Interviewer: How does a nanobody grip a helical surface where leucines and a valine lie among polar and charged side chains? That is the problem posed by this site on a YdhG-like domain-containing protein from Cytophagia.

The target, possibly one domain of that protein, is: MVEYADADDFLASQTPEIRQLLSYVRQLVMVAHPKMRERFMYNNTLFFMCLDYVCYFGKIQKTKGVEIAFVKGFLLKDEAGVLESKGRKIIRGMTFQNLKDFQAREEAFLEVLQEAILLNETQPQKTFAKIMFERRKK

The starting nanobody is: QLQLVESGGGLVQAGGSMRLSCAASGTIENIVLGWHRQAPGKQRELVAKILFDVTFYDDSVKGRFTISRDNTKNTVYLQMNSLKVEDTAVYYCAALNLQGPLRTYWGQGTQVTVSS

The two are predicted to dock like this:
């Protein structure tokens, strides 16, 4: 497994189709809030944070696409019903094959993203770290 | 309130080129900008969009159209080459600011007519 030094090198390593998708979504998430920050972590995972974790780019599979996953997904209302659990208790995501697929569902993604940001702003005590800790105690 | 004014439309022969401009009343930095078009009797469709230097194009215009932006002039452009009669439409500039309520700002449109 190749560990990249930063997000730019990681994105440059992807196929053109996946690079185009991730480059657009990265910029889209970053401009969604003035306090949005990104953090590239081990296992080539790009997280986005606004007061707390919001979402990240999941495992990239050439034929199955890329999941953009919300770390507190179980707390989101998801009015449009677009989030997938994939058997997870906390995290929910949307999976996109390419940028054209993303454009088709972009409005629904942005609504979920805005809800996730609002969750962090209105319930700052429900940090992802605390949620994960409480899950381990039970 | 962001205002958008398109210019540069008109009549052009098939195979020709045309450049559309869209002047914004405020900063376009950190804003998703795009061009849409609506042919008579059809629904408005996305043609191209840009966020910073990342672009998207509809398949029908890929390779022929180029979207670009000049943040110092608060202007977005659409360079249209190898024009076809099928490109005849009213072209609309669009801007989406993601900070706050999701709201798309639209220009009034500029007519592009491609004659055979």
């Amino acid at each position: 497994m190749v560990e990249y030094a930063d997000a730019d090198d990681f994105l440059a390593s992807q196929t053109p189709e996946i690079r185009q998708l991730l480059s657009y979504v990265r910029q889209l998430v970053m401009v969604a809030h003035p306090k949005m920050r990104e953090r590239f972590m081990y296992n080539n995972t790009l997280f986005f944070m606004c007061l707390d974790y919001v979402c990240y780019f999941g495992k990239i599979q050439k034929t199955k696409g890329v999941e953009i996953a919300f770390v507190k997904g179980f707390l989101l209302k998801d009015e449009a019903g677009v989030l997938e659990s994939k058997g997870r208790k906390i995290i929910r995501g949307m999976t996109f094959q390419n940028l054209k697929d993303f454009q088709a569902r972009e409005e629904a993604f942005l609504e979920v993203l805005q809800e996730a940001i609002l969750l962090n702003e209105t319930q700052p005590q429900k940090t992802f770290a605390k949620i994960m800790f409480e899950r381990r105690k039970k | 309130q962001l205002q958008l004014v398109e210019s540069g439309g008109g009549l052009v022969q098939a195979g020709g080129s045309m450049r559309l401009s869209c002047a914004a009343s405020g900063t376009i930095e950190n804003i998703v900008l795009g061009w849409h078009r609506q042919a008579p009797g059809k629904q408005r469709e996305l043609v191209a969009k840009i966020l910073f230097d990342v672009t998207f194009y509809d398949d029908s215009v890929k390779g022929r159209f180029t979207i670009s932006r000049d943040n110092t002039k608060n202007t977005v452009y659409l360079q249209m080459n190898s024009l076809k009669v099928e490109d005849t439409a009213v072209y609309y500039c669009a801007a989406l600011n993601l900070q706050g309520p999701l709201r798309t700002y639209w220009g009034q449109g500029t007519q592009v007519t491609v004659s055979s």

Designer: It has to cover the greasy patches while leaving polar groups with water or a partner. All structures and outcomes here are computed, not measured in an assay. Numbering runs sequentially along each chain, without an antibody scheme.

Interviewer: Each step alters the best design so far. What does Gly100Glu do in the binder's CDR3 loop?

Designer: The glycine's backbone hydrogen-bonds to target Gln114. The change is predicted to leave binding about the same, and it is not kept. Glutamate makes the same backbone bond, and its side chain apparently adds nothing.

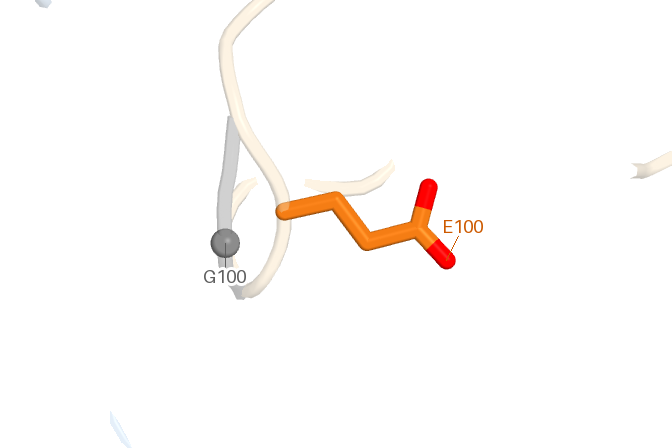
Gly100Glu, with the old residue gray and the new one orange; target residues, blue in the close-ups, are too distant to be drawn here. Each close-up shows one of several predicted models, with close polar atoms joined by dashes; the text counts only contacts that most of the models share.

Interviewer: What about Val54Asn in CDR2?

Designer: The valine rests against target Ser23 and Tyr24. Asparagine is predicted to strengthen binding greatly and is carried forward. It touches the same residues, so contacts alone don't explain the gain, though an amide may suit these hydroxyl-bearing neighbors better.

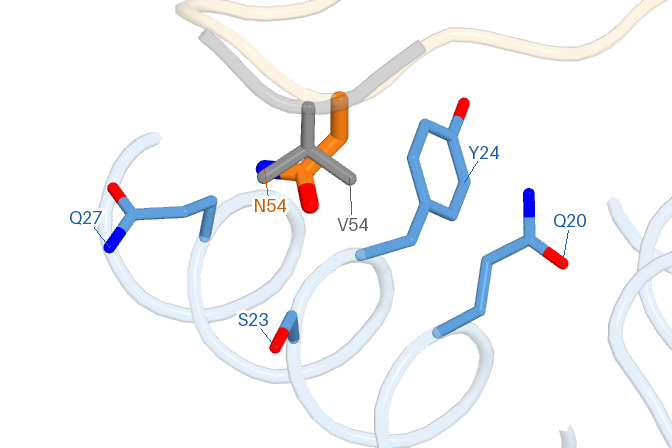
Val54Asn beside target Gln20, Ser23, Tyr24 and Gln27.

Interviewer: And Gln99Phe in CDR3?

Designer: The glutamine hydrogen-bonds to the backbone of target Val31 and lies against target His33 and Pro34. The variant is predicted to bind far worse, so glutamine stays. The ring meets target Ala32, His33 and Pro34 but cannot supply that bond, a likely cause. Binder Leu46 and Thr55 also lose contacts.

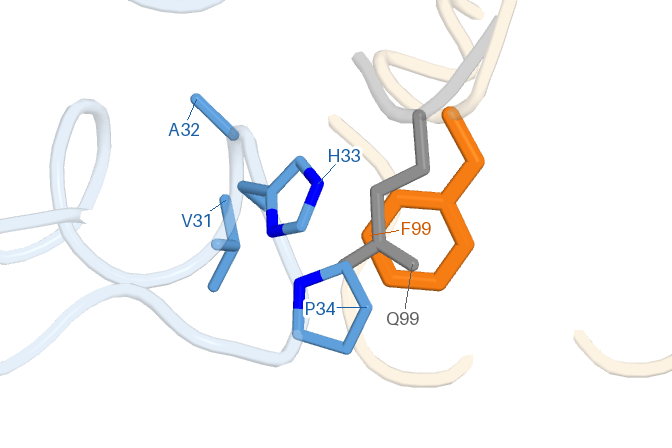
Gln99Phe with target Val31, Ala32, His33 and Pro34.

Interviewer: How does Thr104Arg fare, further along CDR3?

Designer: The threonine has no lasting contact with the target. The change is predicted to be harmless but no help, and it is left out. Arginine finds no steady partner in this model either, and some packing by binder Leu46, Gln99 and Leu102 disappears without evident cost.

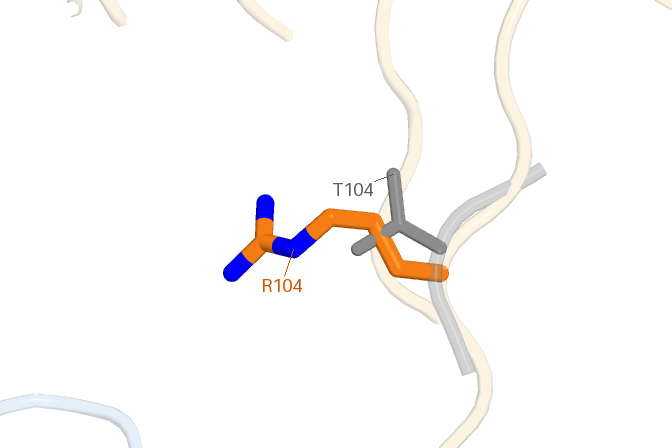
Thr104Arg, with no target residue near enough to draw.

Interviewer: What happens with Leu51Ile + Asn54Thr + Leu102Ile?

Designer: In CDR2, Leu51 sits against target Tyr24, Gln27, Leu28 and Val31, and Asn54 against target Ser23 and Tyr24. In CDR3, Leu102 meets target Leu110, Glu111 and Gln114. The set is predicted to weaken binding and is dropped. Both isoleucines keep the old partners, while threonine shifts to target Gln27 and other contacts rearrange. All three new side chains branch next to the backbone, which may alter the fit, but none can be blamed individually.

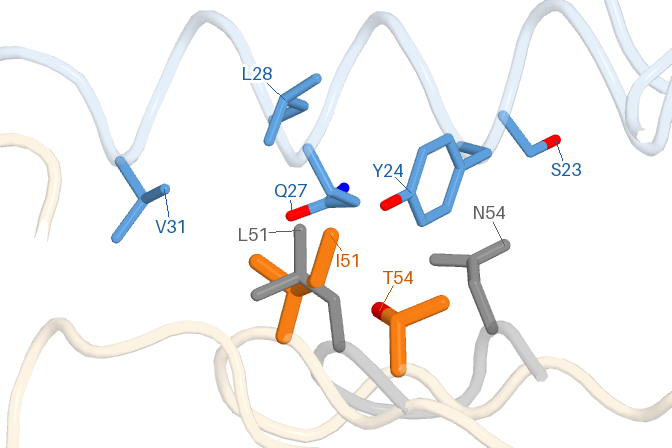
Leu51Ile and Asn54Thr among target Ser23, Tyr24, Gln27, Leu28 and Val31.

Interviewer: And Asn30Ile + Leu51Val + Leu98Met?

Designer: Asn30 in CDR1 touches target Val31, as does binder Leu51. Leu98 in CDR3 covers target Leu28, Val31, Ala32 and Leu110. Together the changes are predicted to be very harmful, and they are discarded. The variant has no reliable placement, so its contacts are unknown. Reshaping several side chains around one hydrophobic patch may spoil the fit.

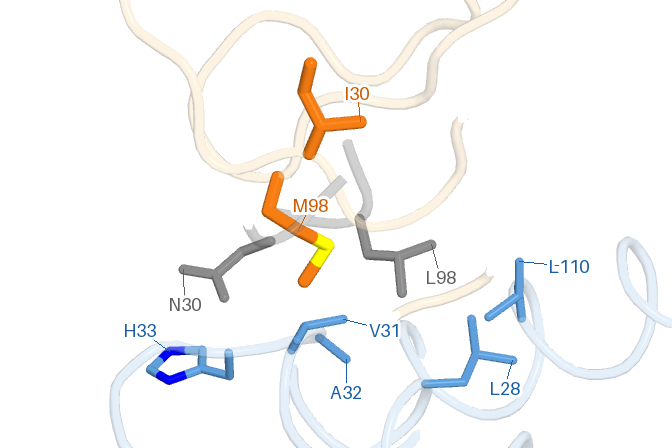
Leu98Met and Asn30Ile, laid onto the earlier design's pose, near target Leu28, Val31, Ala32, His33 and Leu110.

Interviewer: What comes of Phe52Gly in CDR2?

Designer: The ring leans on target Gln27 and Val31. Removing it is predicted to be helpful, and this becomes the best design so far. Glycine only grazes target Gln27, and binder Thr55 loses its backbone bond to target Gln20, but binder Asn54 now hydrogen-bonds to target Ser23 and Gln27. Extra room or flexibility probably lets that amide settle.

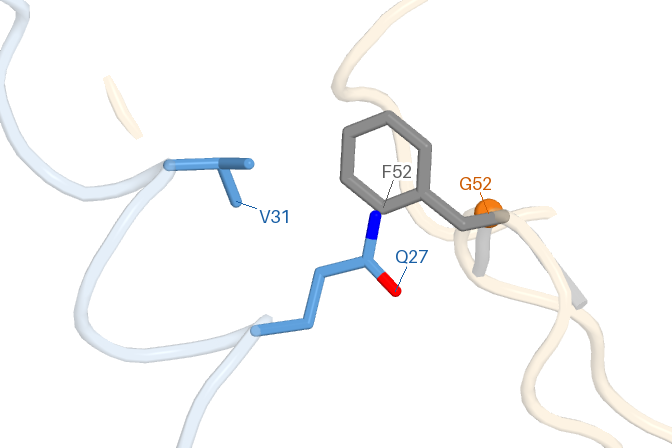
Phe52Gly next to target Gln27 and Val31.

Interviewer: How does Gln99Phe behave in this background?

Designer: The glutamine still bonds to the backbone of target Val31 and touches target Ala32, His33 and Pro34. The change is predicted to weaken binding, so it is again set aside. The ring reaches only target His33 and Pro34, and the missing hydrogen bond is a plausible cause both times.

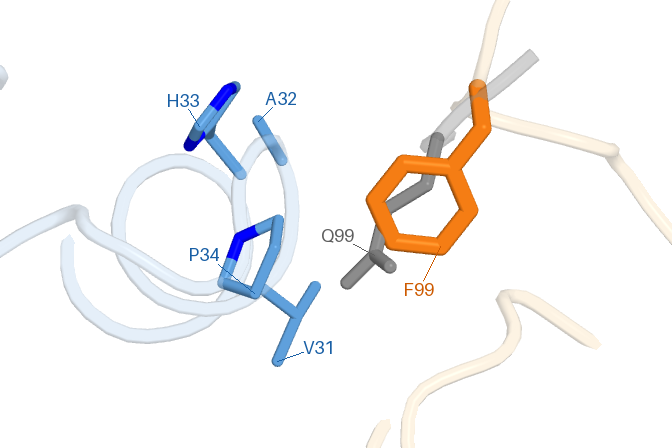
Gln99Phe alongside target Val31, Ala32, His33 and Pro34.

Interviewer: What about Leu102Pro?

Designer: The leucine spans target Leu110, Glu111 and Gln114. With proline the design is predicted to bind worse, so leucine remains. Proline retains only target Leu110, and binder Leu51, Leu98 and Gln99 lose some packing, although binder Thr55 and Leu96 gain contacts. Its short, rigid ring may both reach less and reshape the loop.

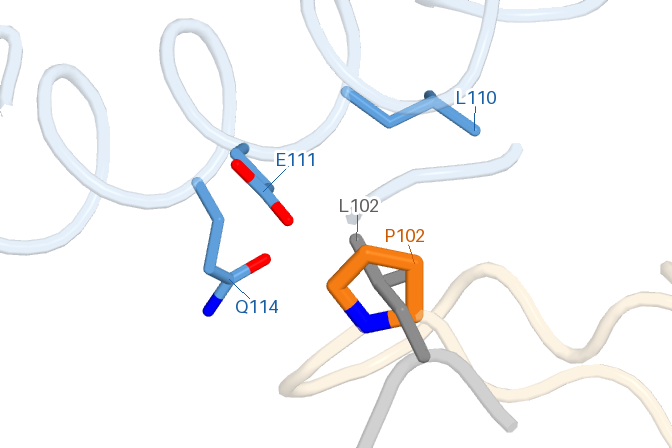
Leu102Pro with target Leu110, Glu111 and Gln114.

Interviewer: And Val32Tyr + Leu51Gln + Leu96Met?

Designer: Val32 in CDR1 brushes target Tyr24 and Leu28, which binder Leu51 contacts more fully, and Leu96 in CDR3 just reaches target Leu110. This step is predicted to weaken binding sharply and is not adopted. No dependable pose emerges. Crowding, or a polar group against hydrophobic surface, could be responsible.

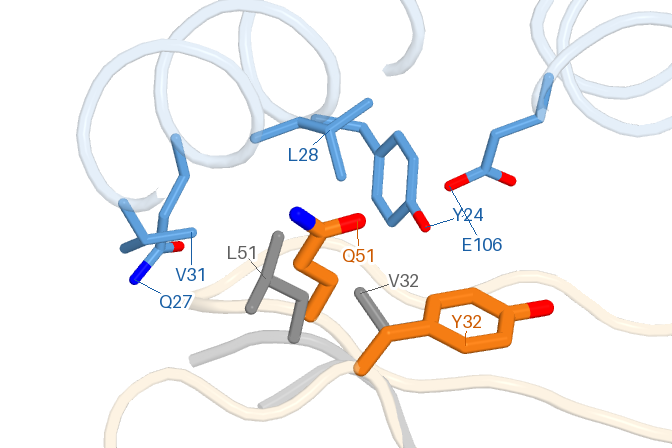
Leu51Gln and Val32Tyr with target Tyr24, Gln27, Leu28, Val31 and Glu106.

Interviewer: What does Asn54Ile do?

Designer: The asparagine hydrogen-bonds to target Ser23 and Gln27 and rests on target Tyr24. Isoleucine is predicted to be very harmful, so asparagine stays. The new side chain touches all three but cannot hydrogen-bond. Taken with the valine and threonine variants, this suggests that the spot prefers an amide to a side chain branched near the backbone.

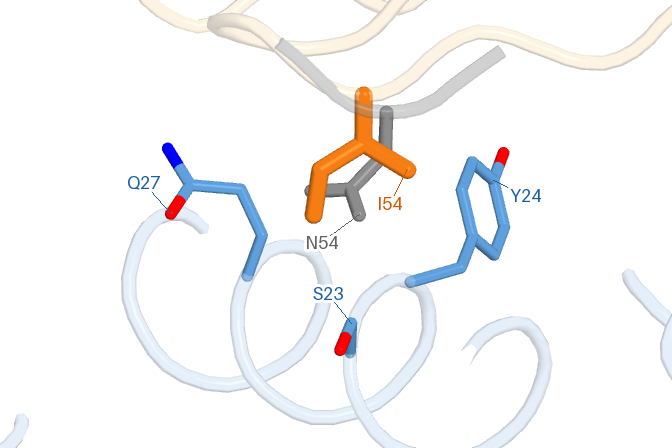
Asn54Ile beside target Ser23, Tyr24 and Gln27.

Interviewer: How about Ile31Lys + Leu98Phe + Thr104Arg?

Designer: Binder Ile31, in CDR1, and Thr104 have no steady partners. Binder Leu98 covers target Leu28, Val31, Ala32 and Leu110, with a backbone bond to target Gln114. The combination is predicted to bind better, and all three changes are carried forward. Lysine makes no lasting contact, phenylalanine keeps the leucine's partners, and arginine now forms a salt bridge with target Glu107. Fuller hydrophobic coverage and the charge pair may both contribute, but the credit cannot be divided, and arginine alone makes no difference in the earlier background.

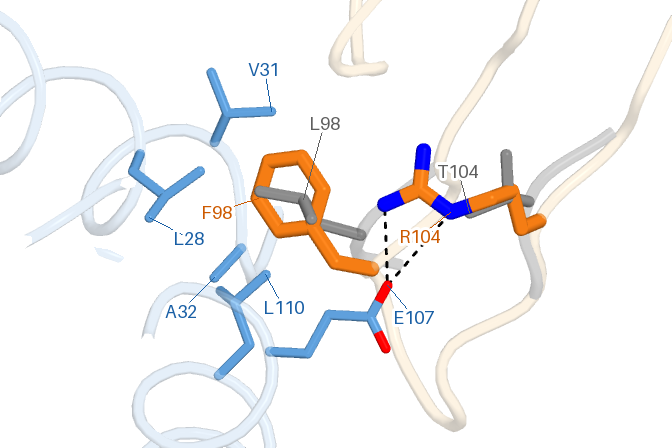
Leu98Phe and Thr104Arg with target Leu28, Val31, Ala32, Glu107 and Leu110.

Interviewer: What follows from Leu51Asn + Leu96Asn + Gly100Arg?

Designer: Binder Leu51 lies on target Tyr24, Gln27 and Leu28, binder Leu96 skims target Glu106, Glu107 and Leu110, and the glycine bonds to target Gln114. The variant is predicted to bind far worse and is dropped. It docks differently, with binder Asn51 over at target Val31 and Pro34, Asn96 out of steady contact, and Arg100 just reaching target Glu111 and Glu115. Losing hydrophobic side chains may undo the original pose.

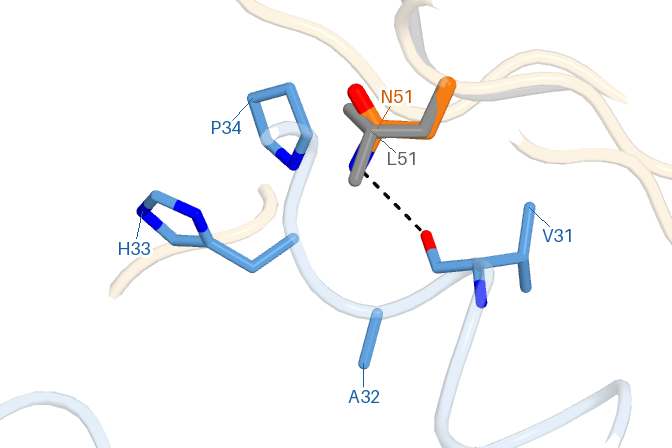
Leu51Asn, with the old binder laid onto the new pose, near target Val31, Ala32, His33 and Pro34.

Interviewer: And Val32Trp + Leu51Arg + Gly100Lys?

Designer: The valine lightly touches target Tyr24, Leu28 and Glu106, while the leucine and glycine have the partners just described. These changes are predicted to weaken binding severely, and none is kept. The binder cannot be placed with confidence. Bulk and charge near target Leu28 are plausible causes, though no change is isolated.

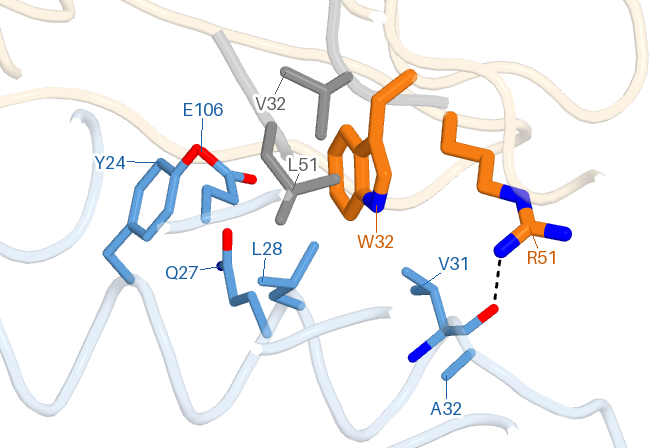
Val32Trp and Leu51Arg near target Tyr24, Gln27, Leu28, Val31, Ala32 and Glu106.

Interviewer: What about Phe56Glu in CDR2?

Designer: The ring lies across target Leu99, Lys100 and Gln103. Glutamate is predicted to be very harmful, so phenylalanine stays. Despite its opposite charge, glutamate loses contact with target Lys100, keeping the other two. Binder Lys49 and Asn54 also lose hydrogen bonds, and binder Asn30 leaves target Val31. The ring's broad nonpolar face probably steadies the surrounding interface.

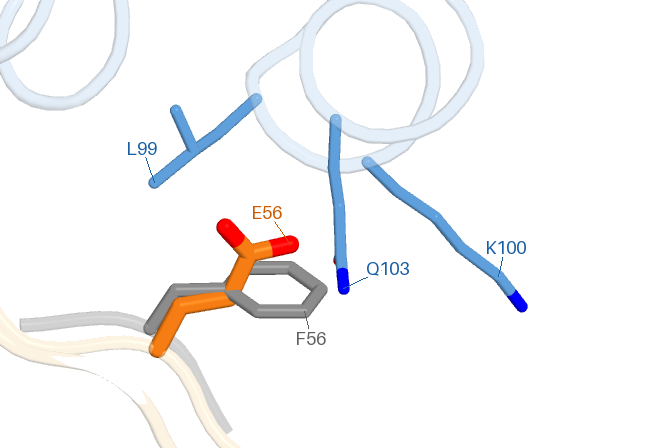
Phe56Glu against target Leu99, Lys100 and Gln103.

Interviewer: Which design comes out best overall?

Designer: The one carrying Ile31Lys + Phe52Gly + Val54Asn + Leu98Phe + Thr104Arg. It is predicted to bind far better than the starting nanobody, with a confidently modelled interface.

Its sequence is: QLQLVESGGGLVQAGGSMRLSCAASGTIENKVLGWHRQAPGKQRELVAKILGDNTFYDDSVKGRFTISRDNTKNTVYLQMNSLKVEDTAVYYCAALNFQGPLRRYWGQGTQVTVSS

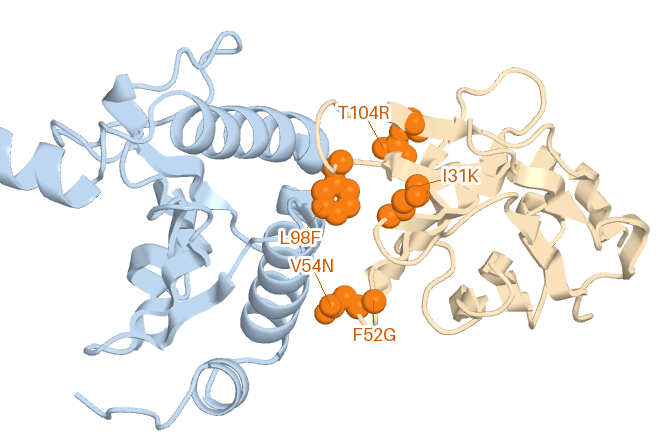
The whole final complex, with the target pale blue, the binder pale orange and side chains that differ from the start as orange spheres.

Interviewer: So what does this target want from a binder?

Designer: The predictions favor hydrophobic side chains against its helices: binder Leu51 on target Tyr24 and Leu28, Phe56 on target Leu99, Phe98 across target Leu28, Val31, Ala32 and Leu110, and Leu102 on target Leu110.

Around these, they favor hydrogen-bonding amides, with binder Asn54 at target Ser23 and binder Gln99 at the backbone of target Val31, plus glycine at binder position 52. Binder Lys49, Asp59 and Arg104 pair with target Glu106, Lys100 and Glu107 respectively, although no step isolates the worth of those salt bridges.

They argue against trading those amides for hydrophobic side chains, and against glutamate at binder position 56 or proline at 102. Every variant replacing binder Leu51 is also predicted to bind worse, but always alongside other changes, so keeping that leucine is a precaution.